Q: How does a small protein grip a helical surface where greasy side chains, which favor burial, lie among polar and charged ones that need water or a partner? The target is an antitoxin VbhA domain-containing protein from Hymenobacter, and the design is a 67-residue minibinder.

Target: MNTSHFNHMPQSLNDNQRQDWLRRQRTAENTLAIQAMGGTEANEETLHHFQRYVTGEITLAQAIAQVREQMAQEHAAFRQYLNRSSLT

Starting binder: SEEDFKNTGFSEKKLEKIIKLLKEDDDLKNAPTVVYVKVESDGKKRLAQFYALENGEVSAEVFEEDN

The predicted pose of the binder on its target:
Amino acid sequence: MNTSHFNHMPQSLNDNQRQDWLRRQRTAENTLAIQAMGGTEANEETLHHFQRYVTGEITLAQAIAQVREQMAQEHAAFRQYLNRSSLT
Amino acid sequence: SEEDFKNTGFSEKKLEKIIKLLKEDDDLKNAPTVVYVKVESDGKKRLAQFYALENGEVSAEVFEEDN
């Protein structure tokens, strides 16, 4: 397991904020582990989006939306799927 | 669907692990969260979309590229 994907948790967080940070970090790590099983490691852009989720700057849905747009740029069949779909 | 899982090109062991992670994580399990996985096999690149359904089951869709 990579040990430095995400920023260190601030020392100033209260118990609830700390639990939220750790939960978000675990979810980000689970998502990245699933992506790594495909044989392609997350690039720095994808890691940046998940770092912002872990800090609480964006929601999980927002981080996934950024990855979706990135995948659409890289995969023509997926881009065509999104263009046909009204899933916005 | 079961056919979409087979079309990912993952071994059954990898699929079981992916499904387990999606079912065990409360935020992934309970949200309309989509995980994108790039898969290379047989000289083809695929994008697999994995997501949890409201009943707790996991589904997949696969998108193939020609090169």
């Amino acid at each position: 397991m990579n040990t430095s994907h995400f920023n260190h948790m601030p020392q100033s967080l209260n118990d609830n904020q700390r639990q939220d940070w750790l939960r978000r970090q675990r979810t980000a790590e689970n998502t990245l582990a699933i992506q790594a099983m495909g044989g392609t490691e997350a690039n720095e852009e994808t890691l940046h989006h998940f770092q912002r989720y872990v800090t609480g700057e964006i929601t999980l849905a927002q981080a996934i939306a950024q990855v979706r747009e990135q995948m659409a740029q890289e995969h023509a069949a997926f881009r065509q799927y999104l263009n046909r779909s009204s899933l916005t | 669907s079961e056919e979409d899982f087979k079309n990912t090109g993952f071994s059954e062991k990898k699929l079981e692990k992916i499904i387990k992670l999606l079912k065990e994580d409360d935020d992934l399990k309970n949200a309309p969260t989509v995980v994108y996985v790039k898969v290379e096999s047989d000289g083809k690149k695929r994008l697999a979309q994995f997501y949890a359904l409201e009943n707790g089951e996991v589904s997949a869709e696969v998108f193939e590229e020609d090169n």

A: It has to match both shape and chemistry. All structures and binding outcomes here are computed estimates, not measurements. Each round makes substitutions in the binder, starting from the running best.

Q: Is binding lost with p.Leu21Glu + p.Phe63Ile?

A: Yes, predicted binding declines sharply. In the starting binder, helical Leu21 rests against target Ile34, and strand residue Phe63 against target Phe78 and Tyr81. The variant cannot be placed reliably. Burying a charge or losing an aromatic ring could each be costly.

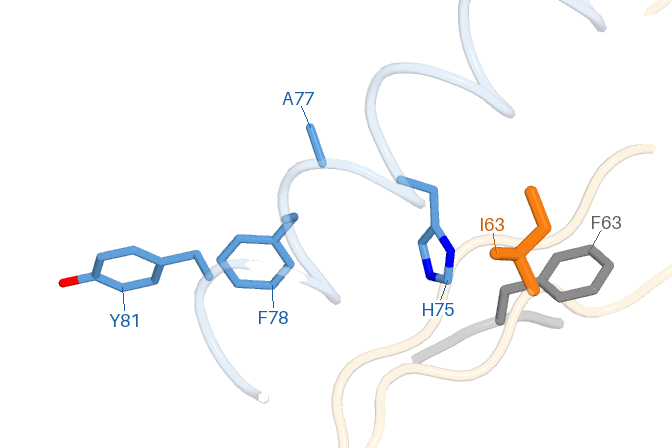
Binder p.Phe63Ile near target Phe78 and Tyr81, with the old side chain gray, the new orange and target residues blue. In every panel, a dashed line is a polar contact in that particular model; only those that persist from model to model count as bonds in the text.

Q: What's p.Lys17His + p.Val39Ala likely to do to binding?

A: Likely nothing. On the binder's second helix, histidine leans on target Met37 as lysine does. Binder Val39 only grazes target Gly38, so alanine has little to lose.

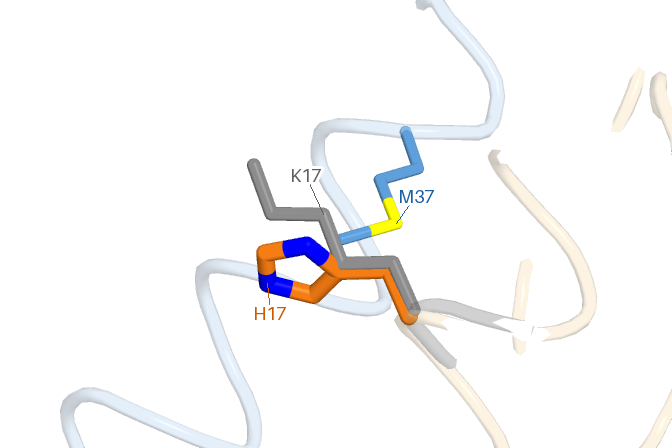
Binder p.Lys17His beside target Met37.

Q: Is the binder worse than the running best after p.Lys17Phe + p.Thr33Met?

A: No, it is predicted to bind about the same. Phenylalanine also meets target Met37, suggesting a tolerant position. The binder's loop residue Thr33 touches target Leu60 and Ile64, whereas methionine just brushes Ile64.

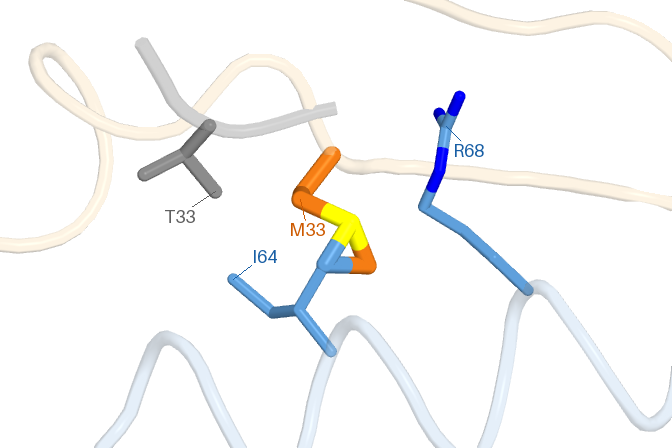
Binder p.Thr33Met near target Ile64 and Arg68, with the old binder laid onto the new pose.

Q: Could p.Asp25Glu + p.Glu65Trp give a tighter hold?

A: No, the modelled hold is looser, with no dependable pose. Both original loop residues make hydrogen bonds: binder Asp25 to target Thr27 and Asn30, and binder Glu65 to the backbone of target Ala76 and Ala77. Extra length or bulk may disrupt that fit.

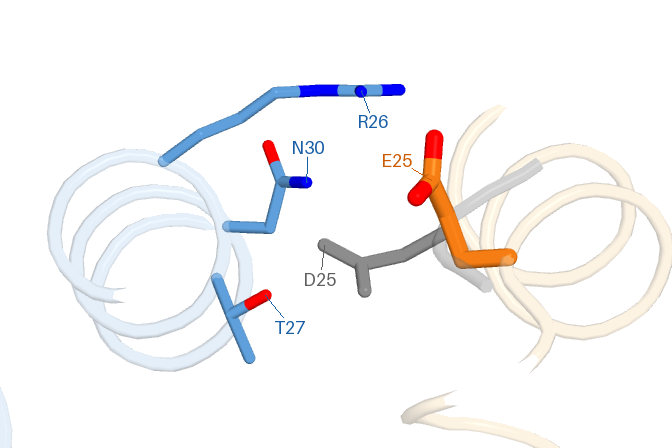
Binder p.Asp25Glu near target Thr27 and Asn30, with the variant laid onto the earlier pose.

Q: Is it correct that p.Ile18Leu + p.Leu21Val outperforms the running best?

A: Incorrect; predicted performance is on par. Binder Leu18 keeps the contacts with target Ile34 and Met37, while binder Val21 retains target Ile34 and adds Asn30. This helix face seems to accept modest reshaping while it stays nonpolar.

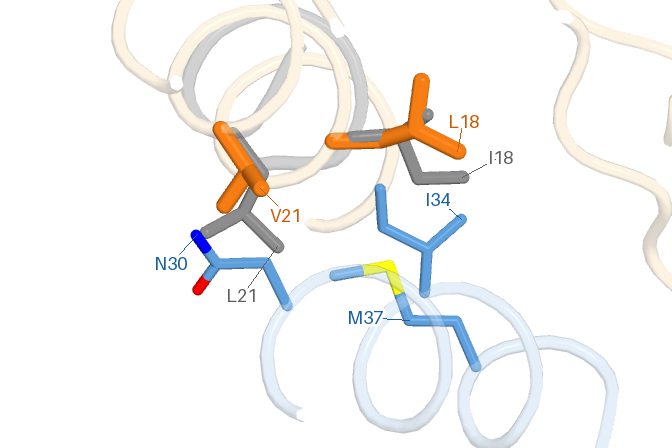
Binder p.Ile18Leu + p.Leu21Val with target Asn30, Ile34 and Met37.

Q: Suppose I introduce p.Glu24Tyr + p.Glu65Leu. What happens?

A: Computed binding stays put. Binder position 24 has no lasting target contact either way. Binder Leu65 still touches target His75 but gives up glutamate's hydrogen bonds, which therefore look dispensable.

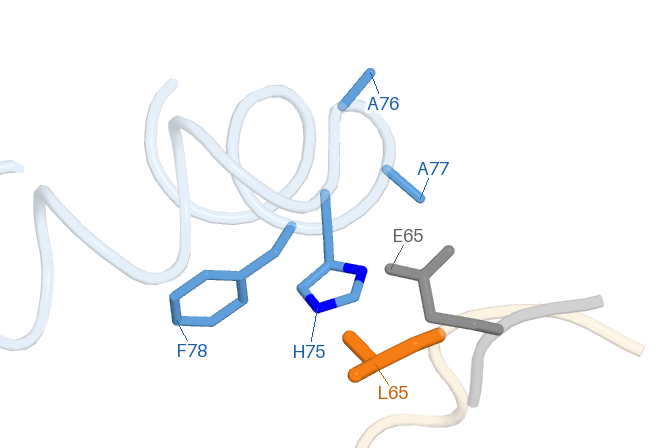
Binder p.Glu65Leu near target His75, Ala76 and Ala77.

Q: Is binding lost with p.Asp27Val + p.Thr33Met?

A: No, it is predicted to be preserved. Binder loop position 27 trades a salt bridge with target Arg23 for packing against Arg23 and Thr27, which may compensate. Methionine here keeps threonine's contacts with target Leu60 and Ile64.

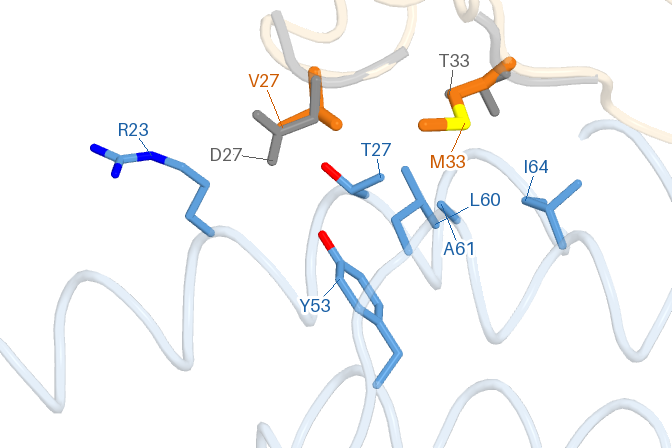
Binder p.Asp27Val + p.Thr33Met with target Arg23, Thr27, Leu60 and Ile64.

Q: What's p.Leu28Ser + p.Leu47Phe likely to do?

A: Likely diminish binding greatly, and no convincing pose emerges. The binder's loop residue Leu28 covers target Thr27, and its second-strand Leu47 nestles among target Met71, His75 and Phe78. A ring may crowd that space, though serine's lost packing could also matter.

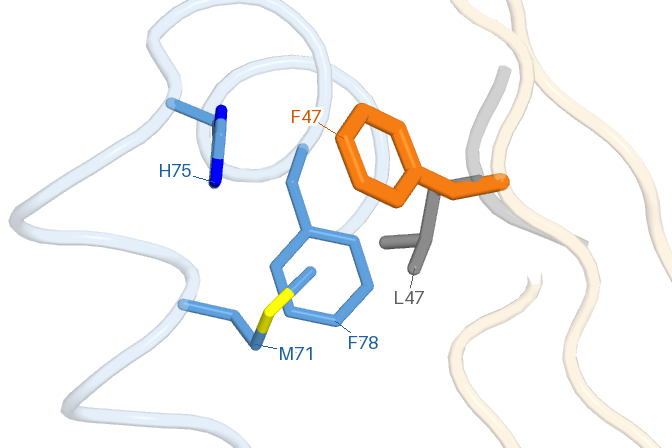
Binder p.Leu47Phe among target Met71, His75 and Phe78.

Q: Is the binder worse after p.Lys14Leu + p.Leu47Thr?

A: Yes, it is predicted to bind far worse, and its placement is uncertain. Leucine's side chain cannot replace the hydrogen bond from binder Lys14 to the backbone of target Met37. Threonine, small and polar, may underfill binder Leu47's niche. Either could be responsible.

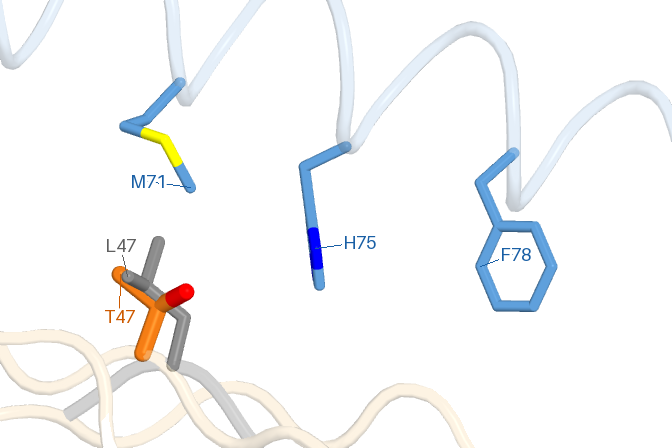
Binder p.Leu47Thr among target Met71, His75 and Phe78.

Q: Could p.Leu28Lys + p.Glu65Gly tighten the hold?

A: No, the predicted hold stays similar, although both positions let go of the target, leaving its Thr27 and its His75 region respectively. Since binder Leu28 appears expendable, suspicion for the earlier p.Leu28Ser + p.Leu47Phe result shifts toward the phenylalanine.

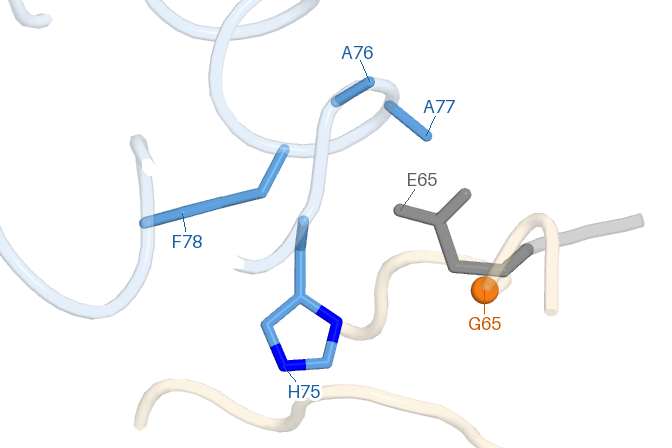
Binder p.Glu65Gly near target His75, Ala76 and Ala77.

Q: Is it correct that p.Leu22Ile + p.Glu61Lys outperforms the running best, still the starting design?

A: Correct; it does in the predictions, and becomes the running best. Helical position 22 touches target Ile34 before and after. On the binder's third strand, Glu61 skims target Tyr81, while lysine finds no steady partner. Elsewhere, binder Tyr36 and Leu47 gain target Leu82, but binder Lys38 loses its salt bridge to target Glu74. These mixed shifts don't clearly explain the gain.

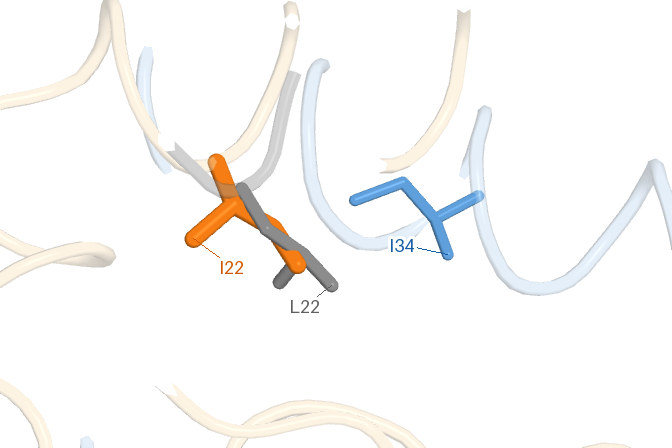
Binder p.Leu22Ile beside target Ile34.

Q: If I introduce p.Tyr36Trp + p.Lys45Ile, what happens?

A: Expected binding stays put. On the first strand, tryptophan keeps tyrosine's contacts with target Arg68, Met71 and Leu82, and its backbone adds a hydrogen bond to target Gln35. Isoleucine, like lysine, lies against target Phe78. The replacements apparently do much the same jobs.

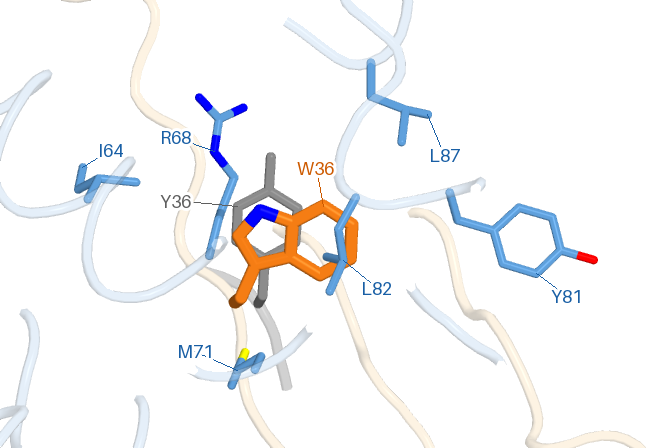
Binder p.Tyr36Trp near target Arg68, Met71 and Leu82.

Q: Is binding lost with p.Lys38Glu + p.Arg46Lys?

A: No, modelled binding is preserved. Binder strand position 38 leaves target His75 and only grazes Gly38 and Thr40. With its salt bridge already gone, reversing the charge may cost little. Binder position 46 brushes target Phe78 either way.

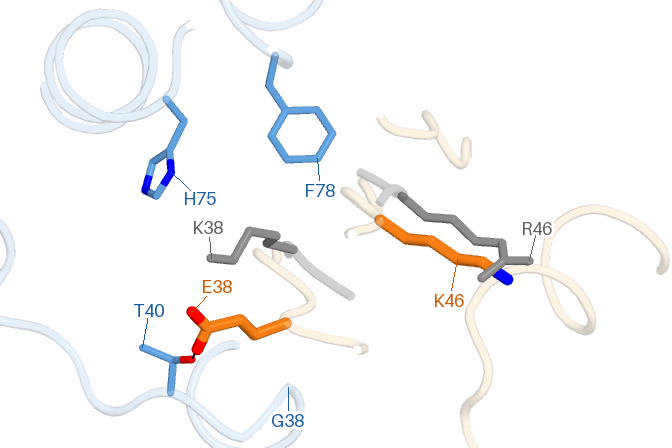
Binder p.Lys38Glu + p.Arg46Lys with target Gly38, Thr40, His75 and Phe78.

Q: What's p.Phe10Leu likely to do?

A: Likely enhance binding, and it is carried forward. This loop residue goes from pressing on target Met37 and Gly38 to scarcely reaching them. Meanwhile binder Val37 gains target Gln35, and binder Phe63 gains target Ala77 and Phe78. A smaller side chain may let the rest settle better.

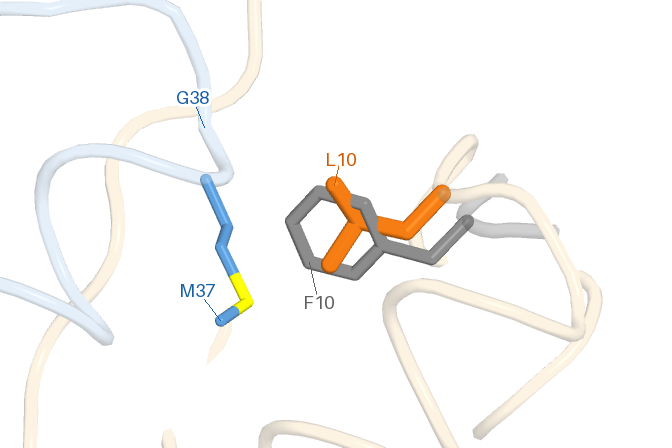
Binder p.Phe10Leu beside target Met37 and Gly38.

Q: Is the binder worse after p.Phe63Ile alone?

A: No, it is expected to bind about the same. Isoleucine loses target Ala77 but keeps Phe78 and Tyr81. That points to p.Leu21Glu as the first round's problem, although the background now differs.

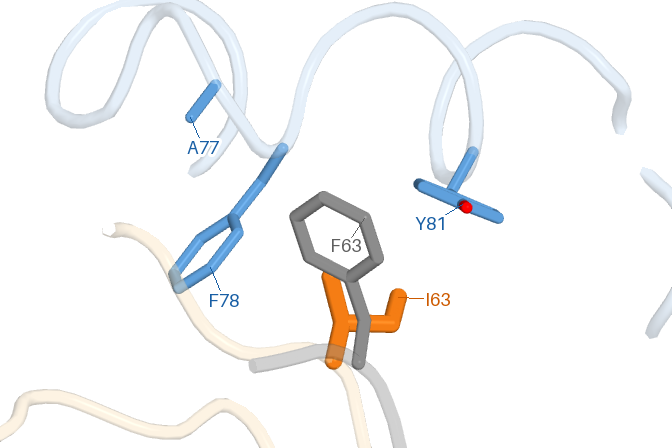
Binder p.Phe63Ile near target Ala77, Phe78 and Tyr81.

Q: Could p.Leu10Tyr + p.Asp27Met give a tighter hold?

A: No, a looser one is predicted. Tyrosine, like leucine, hardly meets target Met37 and Gly38. Methionine touches target Thr27 but forfeits aspartate's salt bridge to Arg23 and hydrogen bond to Tyr53. Valine is tolerated there in an earlier round, so the ring's return at binder position 10 may share the blame.

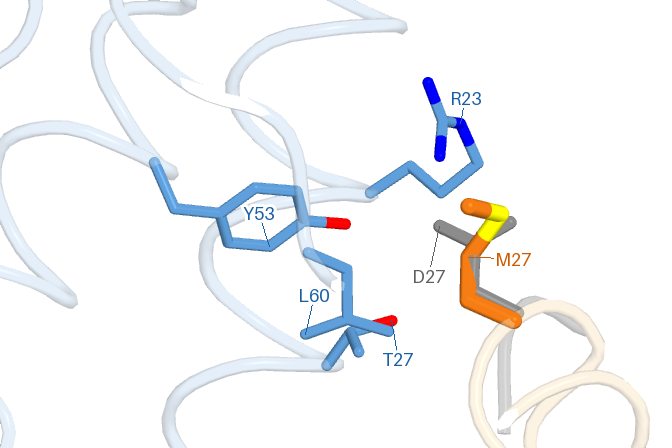
Binder p.Asp27Met near target Arg23, Thr27 and Tyr53.

Q: Is it correct that p.Leu47Ile + p.Phe63Met outperforms the running best?

A: Incorrect; computed performance is on par. Binder Ile47 keeps target Met71 and Phe78 while losing Tyr81 and Leu82, and binder Met63 still covers target Phe78 and Tyr81. Unlike phenylalanine or threonine, isoleucine matches leucine in both size and greasiness, which may be what counts.

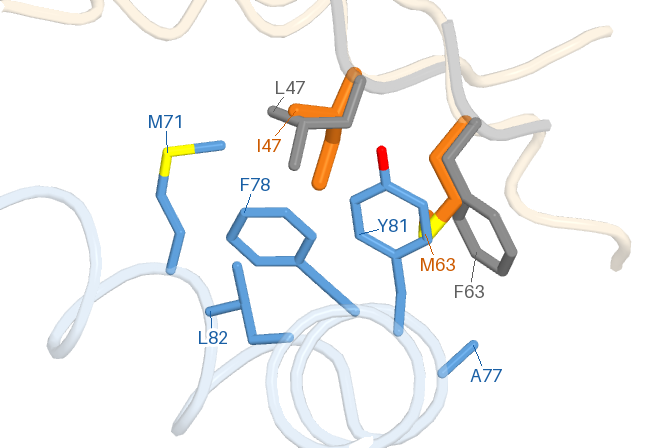
Binder p.Leu47Ile + p.Phe63Met with target Met71, Phe78, Tyr81 and Leu82.

Q: Suppose I introduce p.Leu21Met + p.Lys38Gln. What happens?

A: Predicted binding increases, and both are kept. Binder Met21 holds target Ile34 and also reaches Asn30. Where lysine makes only glancing contacts, binder Gln38 sits against target Thr40, Met71 and His75, hydrogen-bonding to the histidine. A neutral amide plausibly suits that partly polar patch, but neither substitution is tested alone.

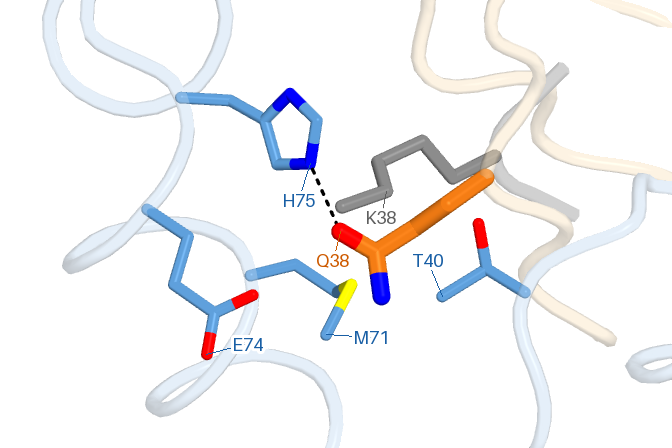
Binder p.Lys38Gln near target Thr40, Met71 and His75.

Q: Which design ranks highest overall?

A: The one carrying p.Phe10Leu + p.Leu21Met + p.Leu22Ile + p.Lys38Gln + p.Glu61Lys. It is predicted to bind far better than the start, with a confidently modelled interface.

Its sequence: SEEDFKNTGLSEKKLEKIIKMIKEDDDLKNAPTVVYVQVESDGKKRLAQFYALENGEVSAKVFEEDN

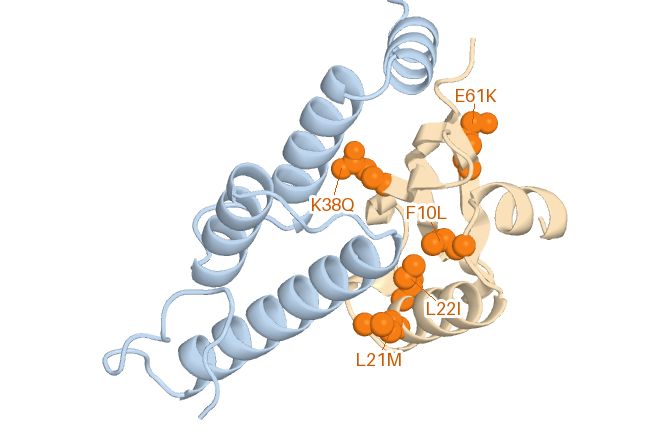
The final complex, with the target pale blue, the binder pale orange and side chains differing from the start as orange spheres.

Q: What does this target want from a binder?

A: The predictions favor covering two greasy patches. Target Ile34 and Met37 take nonpolar side chains from the binder's helix, at positions 18 and 21. The patch around target Met71, Phe78 and Tyr81 takes the binder's strands, with an aromatic at 36, leucine or isoleucine at 47, and a hydrophobic residue, not necessarily aromatic, at 63.

Around these, the favored binder has leucine at 10, hydrogen bonds from Lys14, Asp25 and Gln38, and a salt bridge from Asp27. Its positions 17 and 65 are fairly permissive. The predictions argue against a ring at 10 and, on the less certain evidence of paired substitutions, against a charge at 21, a longer acid at 25, and a bulky or small polar residue at 47.